Designing a nanobody against FliT

The target is the flagella biosynthesis chaperone for FliD, FliT, from Shewanella: MDYSLAEINDINSKLMFIIDKIEKSKPEDEVVSDLVSELHLLTKTRQKLLHALVSDTNFTDREVLEQQFDLTQTLIKQSRKIMDFRQSLLQAGNTTKRQINVYKAIDSNR

The starting nanobody, numbered sequentially rather than by an antibody scheme, is: QVQLVESGGALVQPGGSLRLSCAASGFTVSTSVMRWYRQAPGKEREWVATIIGRGGYTAYEDSVKGRFTISRDDARNTVYLQMNSLKPEDTAVYYCAKGDTIGYSSYGVDSWGQGTQVTVSS

The predicted pose of the binder on its target:
Amino acid sequence: MDYSLAEINDINSKLMFIIDKIEKSKPEDEVVSDLVSELHLLTKTRQKLLHALVSDTNFTDREVLEQQFDLTQTLIKQSRKIMDFRQSLLQAGNTTKRQINVYKAIDSNR
Amino acid sequence: QVQLVESGGALVQPGGSLRLSCAASGFTVSTSVMRWYRQAPGKEREWVATIIGRGGYTAYEDSVKGRFTISRDDARNTVYLQMNSLKPEDTAVYYCAKGDTIGYSSYGVDSWGQGTQVTVSS
Repeated sequence: MDYSLAEINDINSKLMFIIDKIEKSKPEDEVVSDLVSELHLLTKTRQKLLHALVSDTNFTDREVLEQQFDLTQTLIKQSRKIMDFRQSLLQAGNTTKRQINVYKAIDSNR
Repeated sequence: QVQLVESGGALVQPGGSLRLSCAASGFTVSTSVMRWYRQAPGKEREWVATIIGRGGYTAYEDSVKGRFTISRDDARNTVYLQMNSLKPEDTAVYYCAKGDTIGYSSYGVDSWGQGTQVTVSS
């Protein structure tokens, strides 16, 4: 019981560290892709452990569960912001490539 | 209209204690991510502590763990930073911040207070 909470808190610390590294990195940096993958993996592991803790009939500390729920909501918001910004960069890059290709195609047919 | 007003900064001797306050208006602190930052002269603003949501999850920068405590009074819509065992390196302007993200950097900070000066010297 307390062992599972200790694992969750260890993951919480790792998530804060990863988020800090992502925030300090340039979004187009290759390392950010690895950090986002680790963020997803740790978030999934964290949610499995929380599900087990909630299902544990011997665990009765509702205040701790509320604290973890609030952190979950914050992590979801943070992850969404990271993903939306990265998709924005990829779409901007793709649009630029399309515009160049259309221009080259027009030029060739002249 | 979001406002954050810090108070309680003072000159204090090493080993002393201070309690900073951050009075908030225009939003509810108990459903927000509230943070303290500090900025020493010539340095970047750095994260100190966070308190999240109704349950009050807290996290601290390593150098202040065990010495500083973030808390809040939901009835007064006020966040506190209790600082014990103060050291000269804690000298800084302390800022209260509101956001909706977790992390050490100022990414996701929506609003800042004006700051309150803490000076630790003999």

All structures and binding effects here are computed predictions, and none was measured.

What happens when the starting nanobody, our first template, takes Y to V at position 57 and S to N at position 105? Computed binding drops sharply. In the template, Y57 in the CDR2 loop rests against target Q67 and L71, while S105 in CDR3 hydrogen-bonds to target E23. The mutant has no reliable modelled position on FliT. Valine may be too short to replace the ring, but either substitution could be responsible.

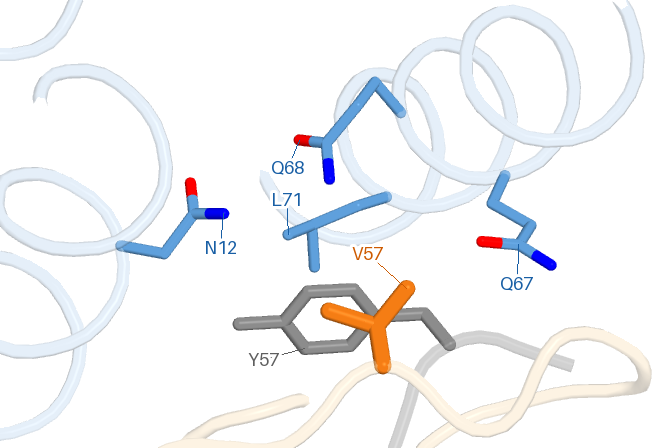
Y to V at position 57 near target Q67 and L71, with the old side chain gray, the new one orange and target residues blue. Only one of the repeated predictions is pictured each time, with dashes for its possible hydrogen bonds; only those that persist from model to model count as bonds in the text.

How does I to N at position 102 fare with S to N at position 105? The pair is predicted to weaken binding greatly. Binder I102 nestles among target M16, I19, T74 and L75, and its backbone hydrogen-bonds to Q78. Polar asparagine probably suits this largely hydrophobic patch poorly, although no dependable complex emerges and position 105 may also contribute.

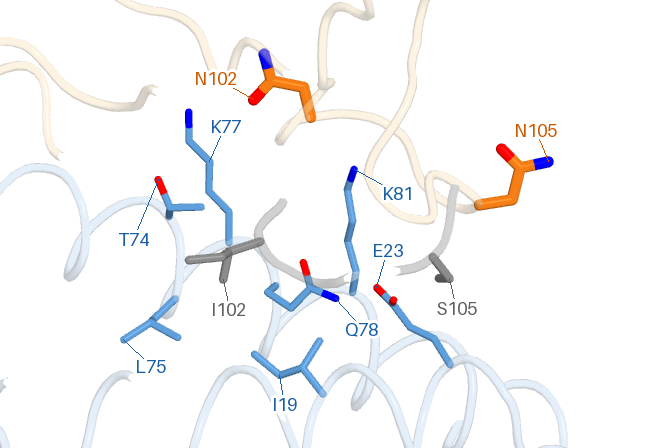
I to N at position 102 and S to N at position 105, overlaid on the template's pose near target I19, E23, T74 and L75.

What about R to S at position 54 with Y to A at position 104? The result is a large predicted loss. Binder R54 hydrogen-bonds through its backbone to target D70, and binder Y104 lies against target M16 and D20. Both replacements are much smaller and might reduce surface coverage or alter the loops, but the mutant's placement is too uncertain to tell.

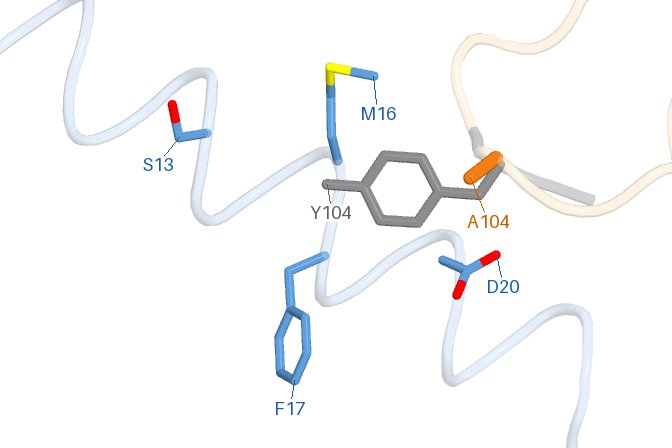
Y to A at position 104, beside target M16, F17 and D20.

What follows from I to N at position 52 and T to Y at position 101? This mutant is expected to be a much weaker binder. The template's I52 leans on target D70, and its T101 on target Q78. No credible binding arrangement remains. Lost nonpolar surface at 52 and crowding by a ring at 101 are both plausible causes.

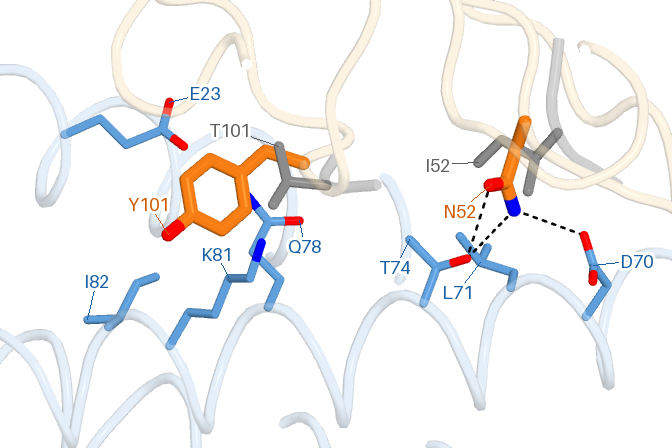
T to Y at position 101 and I to N at position 52, with target E23, D70, T74 and Q78.

How does binding respond to G to Y at position 55, Y to P at position 104 and Y to Q at position 107? Computed binding goes up. Binder Y55 keeps glycine's backbone hydrogen bonds to target Q67 and D70 and adds packing against E66, Q67 and D70. Binder P104 retains target D20 but loses M16 in this model, and binder Q107 only grazes target E23, where tyrosine had packed. The new ring at 55 may outweigh these losses, though its effect is not isolated. This mutant becomes the template.

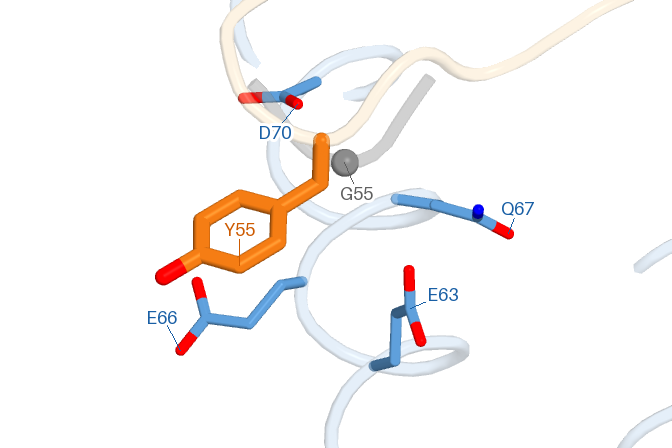
G to Y at position 55, beside target E63, E66, Q67 and D70.

What do G to S at position 53 and R to I at position 54 do? They are predicted to diminish binding severely. Binder G53 only brushes target D70, while binder R54 makes a backbone hydrogen bond to it. The mutant cannot be placed reliably. Replacing flexible glycine and adding a branched neighbour may disturb the loop shape behind that bond.

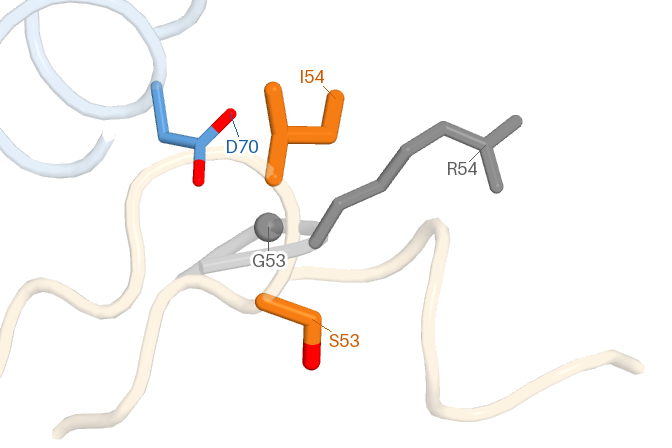
G to S at position 53 and R to I at position 54, superimposed on the template's pose at target D70.

What if the template takes I to P at position 52, R to V at position 54 and I to V at position 102? Computed binding falls steeply. In this template, I52 contacts target D70 and T74, the R54 backbone bonds to target D70, and I102 sits against target M16, L71, T74 and L75. Proline could distort CDR2, and the shorter valine at 102 could underfill its patch, but there is no trustworthy complex to check.

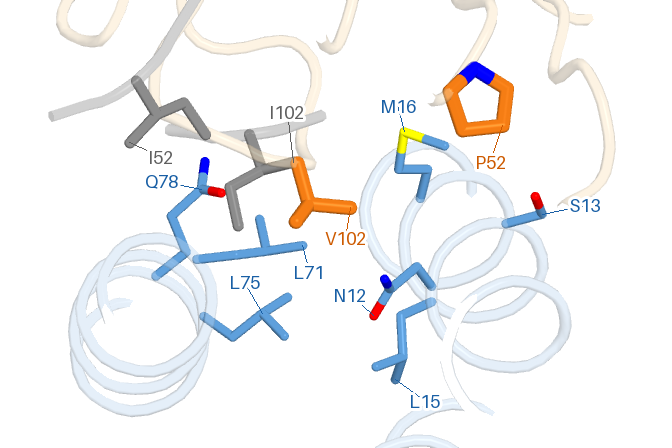
I to V at position 102 and I to P at position 52, with target M16, L71, L75 and Q78.

How do G to A at position 53, Y to M at position 55 and G to R at position 103 fare? They bring a large predicted loss. Binder Y55 had covered target E66, Q67 and D70. The binder's glycines made only glancing contact, G53 with target D70 and G103 with target I19 and Q78. The mutant finds no convincing fit, perhaps because the ring is gone or because the glycines permit turns that larger residues hinder.

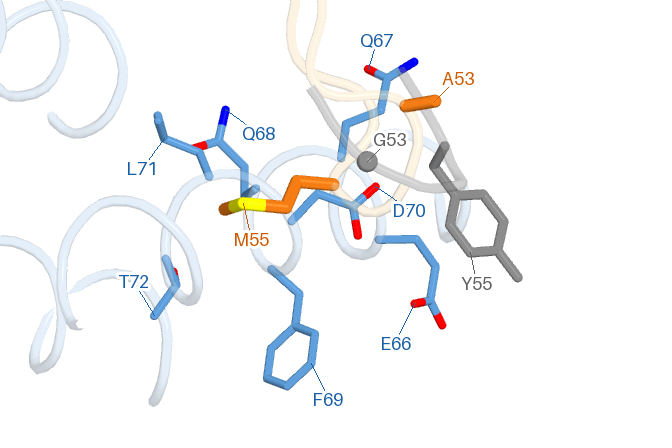
Y to M at position 55 and G to A at position 53, overlaid on the template's pose near target E66, Q67 and D70.

What comes of I to F at position 52, Y to G at position 55 and Q to Y at position 107? A far weaker binder is expected. Positions 55 and 107 return to their starting residues, removing the ring that lay on target E66, Q67 and D70. Phenylalanine may also be too bulky where binder I52 met target D70 and T74. With the mutant's position unresolved, these effects cannot be separated.

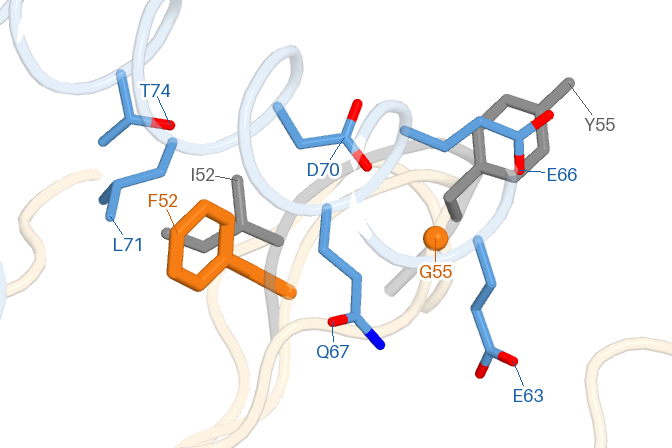
Y to G at position 55 and I to F at position 52, near target E66, Q67, D70 and T74.

What is the effect of G to S at position 56 with T to S at position 101? Predicted binding is essentially unchanged. Binder S56 skims target Q67 and D70 as glycine did. Binder S101 keeps the hydrogen bonds that the template's T101 makes to target E23 and Q78, suggesting that the shared hydroxyl matters more than threonine's methyl group. The template stays as it is.

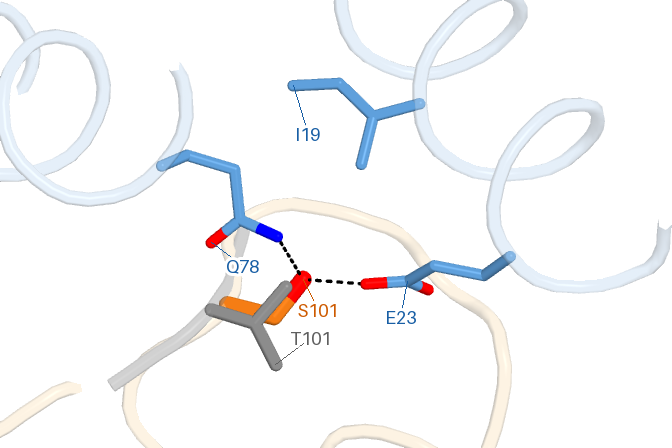
T to S at position 101, with target I19, E23 and Q78.

And if G to S at position 56 is paired with I to L at position 52? This pair is predicted to strengthen binding. Binder L52 keeps isoleucine's contacts with target D70 and T74 and also reaches L71, while binder S56 still makes little contact. Leucine branches farther from the backbone, which may help it meet the target's leucine, although neither substitution is tested alone. Both enter the template.

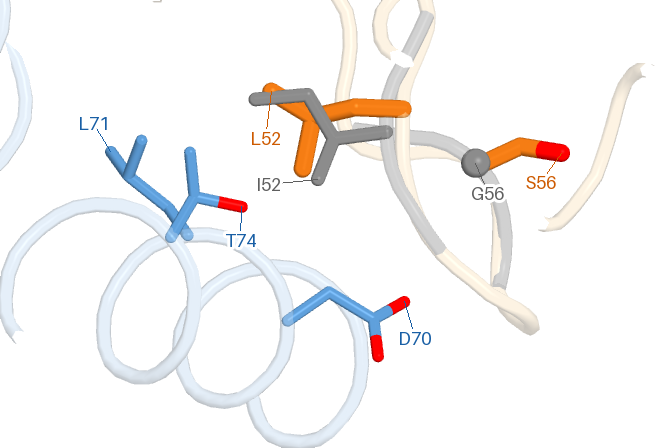
I to L at position 52 and G to S at position 56, near target D70, L71 and T74.

What happens with L to T at position 52 and I to P at position 102? Computed binding goes down a long way. The template's L52 and I102 both press on target L71 and T74, with I102 also covering target M16, I19 and L75. No well-defined complex is predicted for the mutant. The smaller side chains probably leave this surface poorly covered, and proline may also bend CDR3.

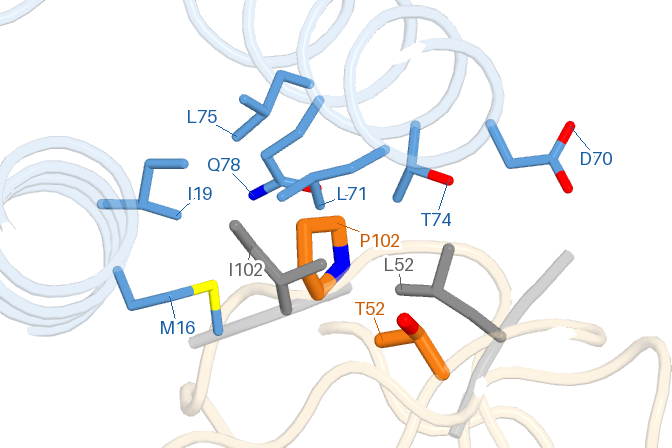
I to P at position 102 and L to T at position 52, with target M16, I19, L71, T74 and L75.

How does the template respond to R to L at position 54, Y to F at position 55 and Y to N at position 57? Binding is predicted to weaken greatly. These residues had gripped the target around E66, Q67, D70 and L71, but the nanobody now shifts. Its L54 meets target V64 and Q67, its F55 meets target L5 and N9, and its N57 hydrogen-bonds to target N9 and S13. Binder L52 leaves target D70 and T74 for M16, which binder W47 no longer touches. The new contacts apparently do not compensate for the old arrangement.

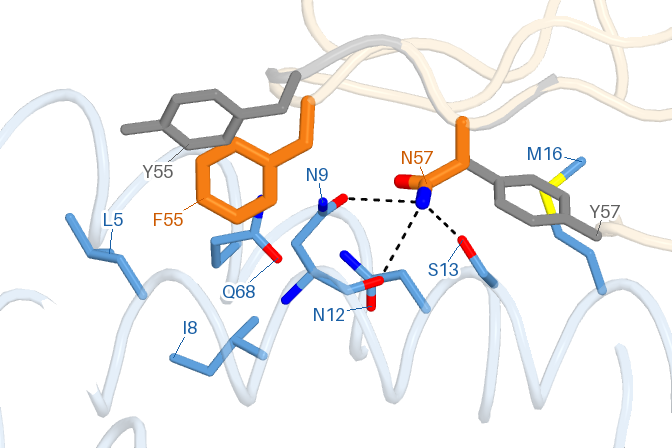
Y to F at position 55 and Y to N at position 57, with the old binder laid onto the new pose near target L5, N9 and S13.

What about L to V at position 52 with S to H at position 105? The predicted loss is large. Binder L52 had spanned target D70, L71 and T74, and the backbone of binder S105 now hydrogen-bonds to target D20 in the template. Valine may fall short, or histidine may crowd the loop, but the mutant's modelled position is too doubtful to decide.

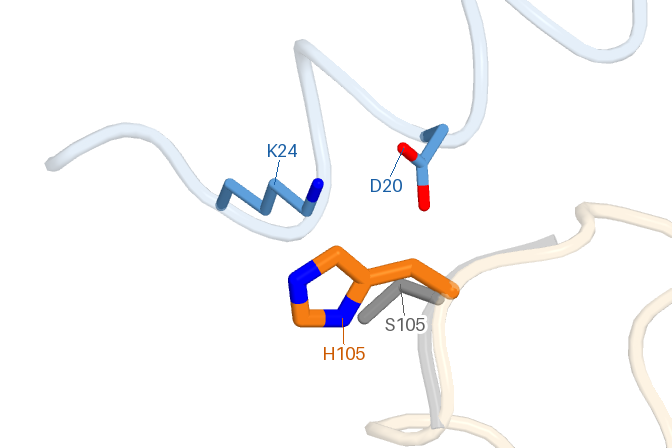
S to H at position 105, superimposed on the template's pose beside target D20 and K24.

Where do R to L at position 54, Y to R at position 55 and S to G at position 56 lead? The mutant is expected to be a weaker binder. The backbone hydrogen bonds from positions 54 and 55 survive, and position 56 stays peripheral. Binder R55 gains a salt bridge to target E66 but lacks tyrosine's packing on target D70. A surface charge pair may be worth less than the ring's fit, though the other substitutions could also contribute.

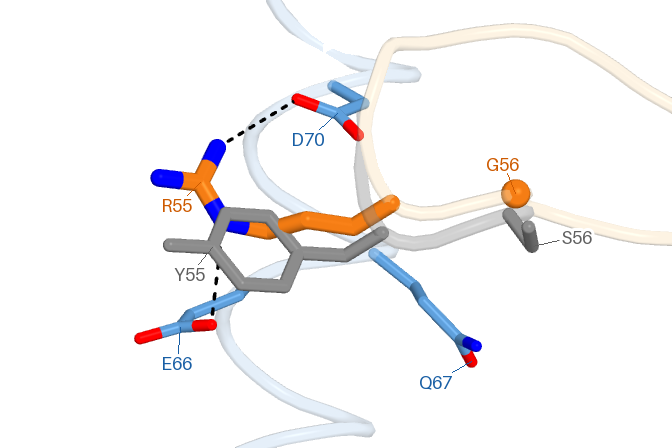
Y to R at position 55 and S to G at position 56, near target E66, Q67 and D70.

What results from T to S at position 101 with S to P at position 106? The pair is predicted to boost binding. Binder S101 keeps the hydrogen bonds to target E23 and Q78 but loses threonine's packing on E23, and neither residue at 106 touches the target consistently. The contacts therefore do not explain the gain. Proline might steady CDR3 in a useful shape, but it is not tested alone. Both substitutions are kept.

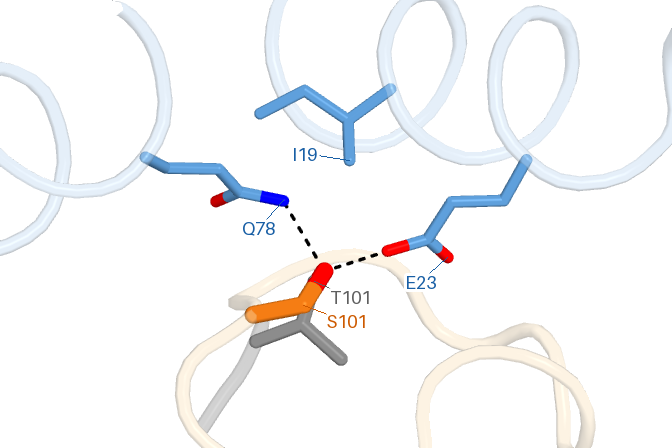
T to S at position 101, beside target I19, E23 and Q78.

This last mutant is the best design overall and is expected to bind far more strongly than the start, with a confidently modelled interface. It carries L52, Y55, S56, S101, P104, P106 and Q107, and its sequence is: QVQLVESGGALVQPGGSLRLSCAASGFTVSTSVMRWYRQAPGKEREWVATILGRYSYTAYEDSVKGRFTISRDDARNTVYLQMNSLKPEDTAVYYCAKGDSIGPSPQGVDSWGQGTQVTVSS

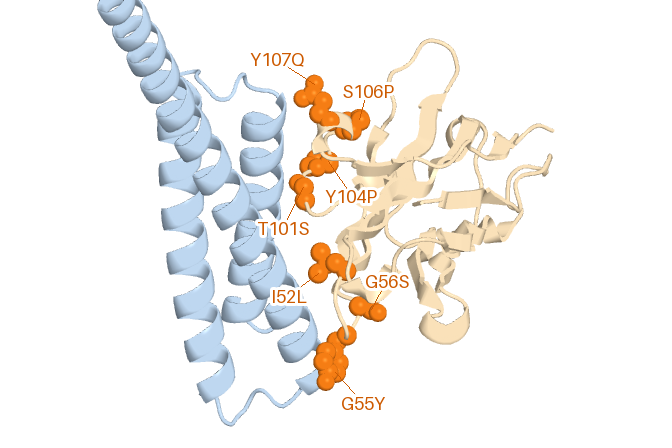
The final complex, with the target pale blue, the binder pale orange and side chains that differ from the start as orange spheres.

The predictions favor a binder that covers the nonpolar part of FliT's helical surface with well-fitted aliphatic side chains: isoleucine at 102 against target M16, I19, L71, T74 and L75, and leucine at 52 against target D70, L71 and T74. Aromatic rings surround them, with binder Y55 on target E66, Q67 and D70, binder Y57 on target Q67 and L71, and framework W47 on target M16.

On the polar side, the favored design has a small hydroxyl residue at 101 for target E23 and Q78, and an acidic D100 forming a salt bridge with target K81. Its backbone hydrogen bonds, from 54 to target D70, 55 to Q67 and D70, 102 to Q78 and 105 to D20, suggest that loop shape matters too. Proline is accommodated at 104, where it finally rests on target M16 and D20, and at 106.

The predictions argue against combinations that shrink 52 or 102 or make them polar, put a bulky ring at 52 or 101, strip the rings from 55 or 57, or replace the binder's G53, R54, G103 or S105. Because every mutant carries several substitutions, these cautions apply most firmly to the combinations tried.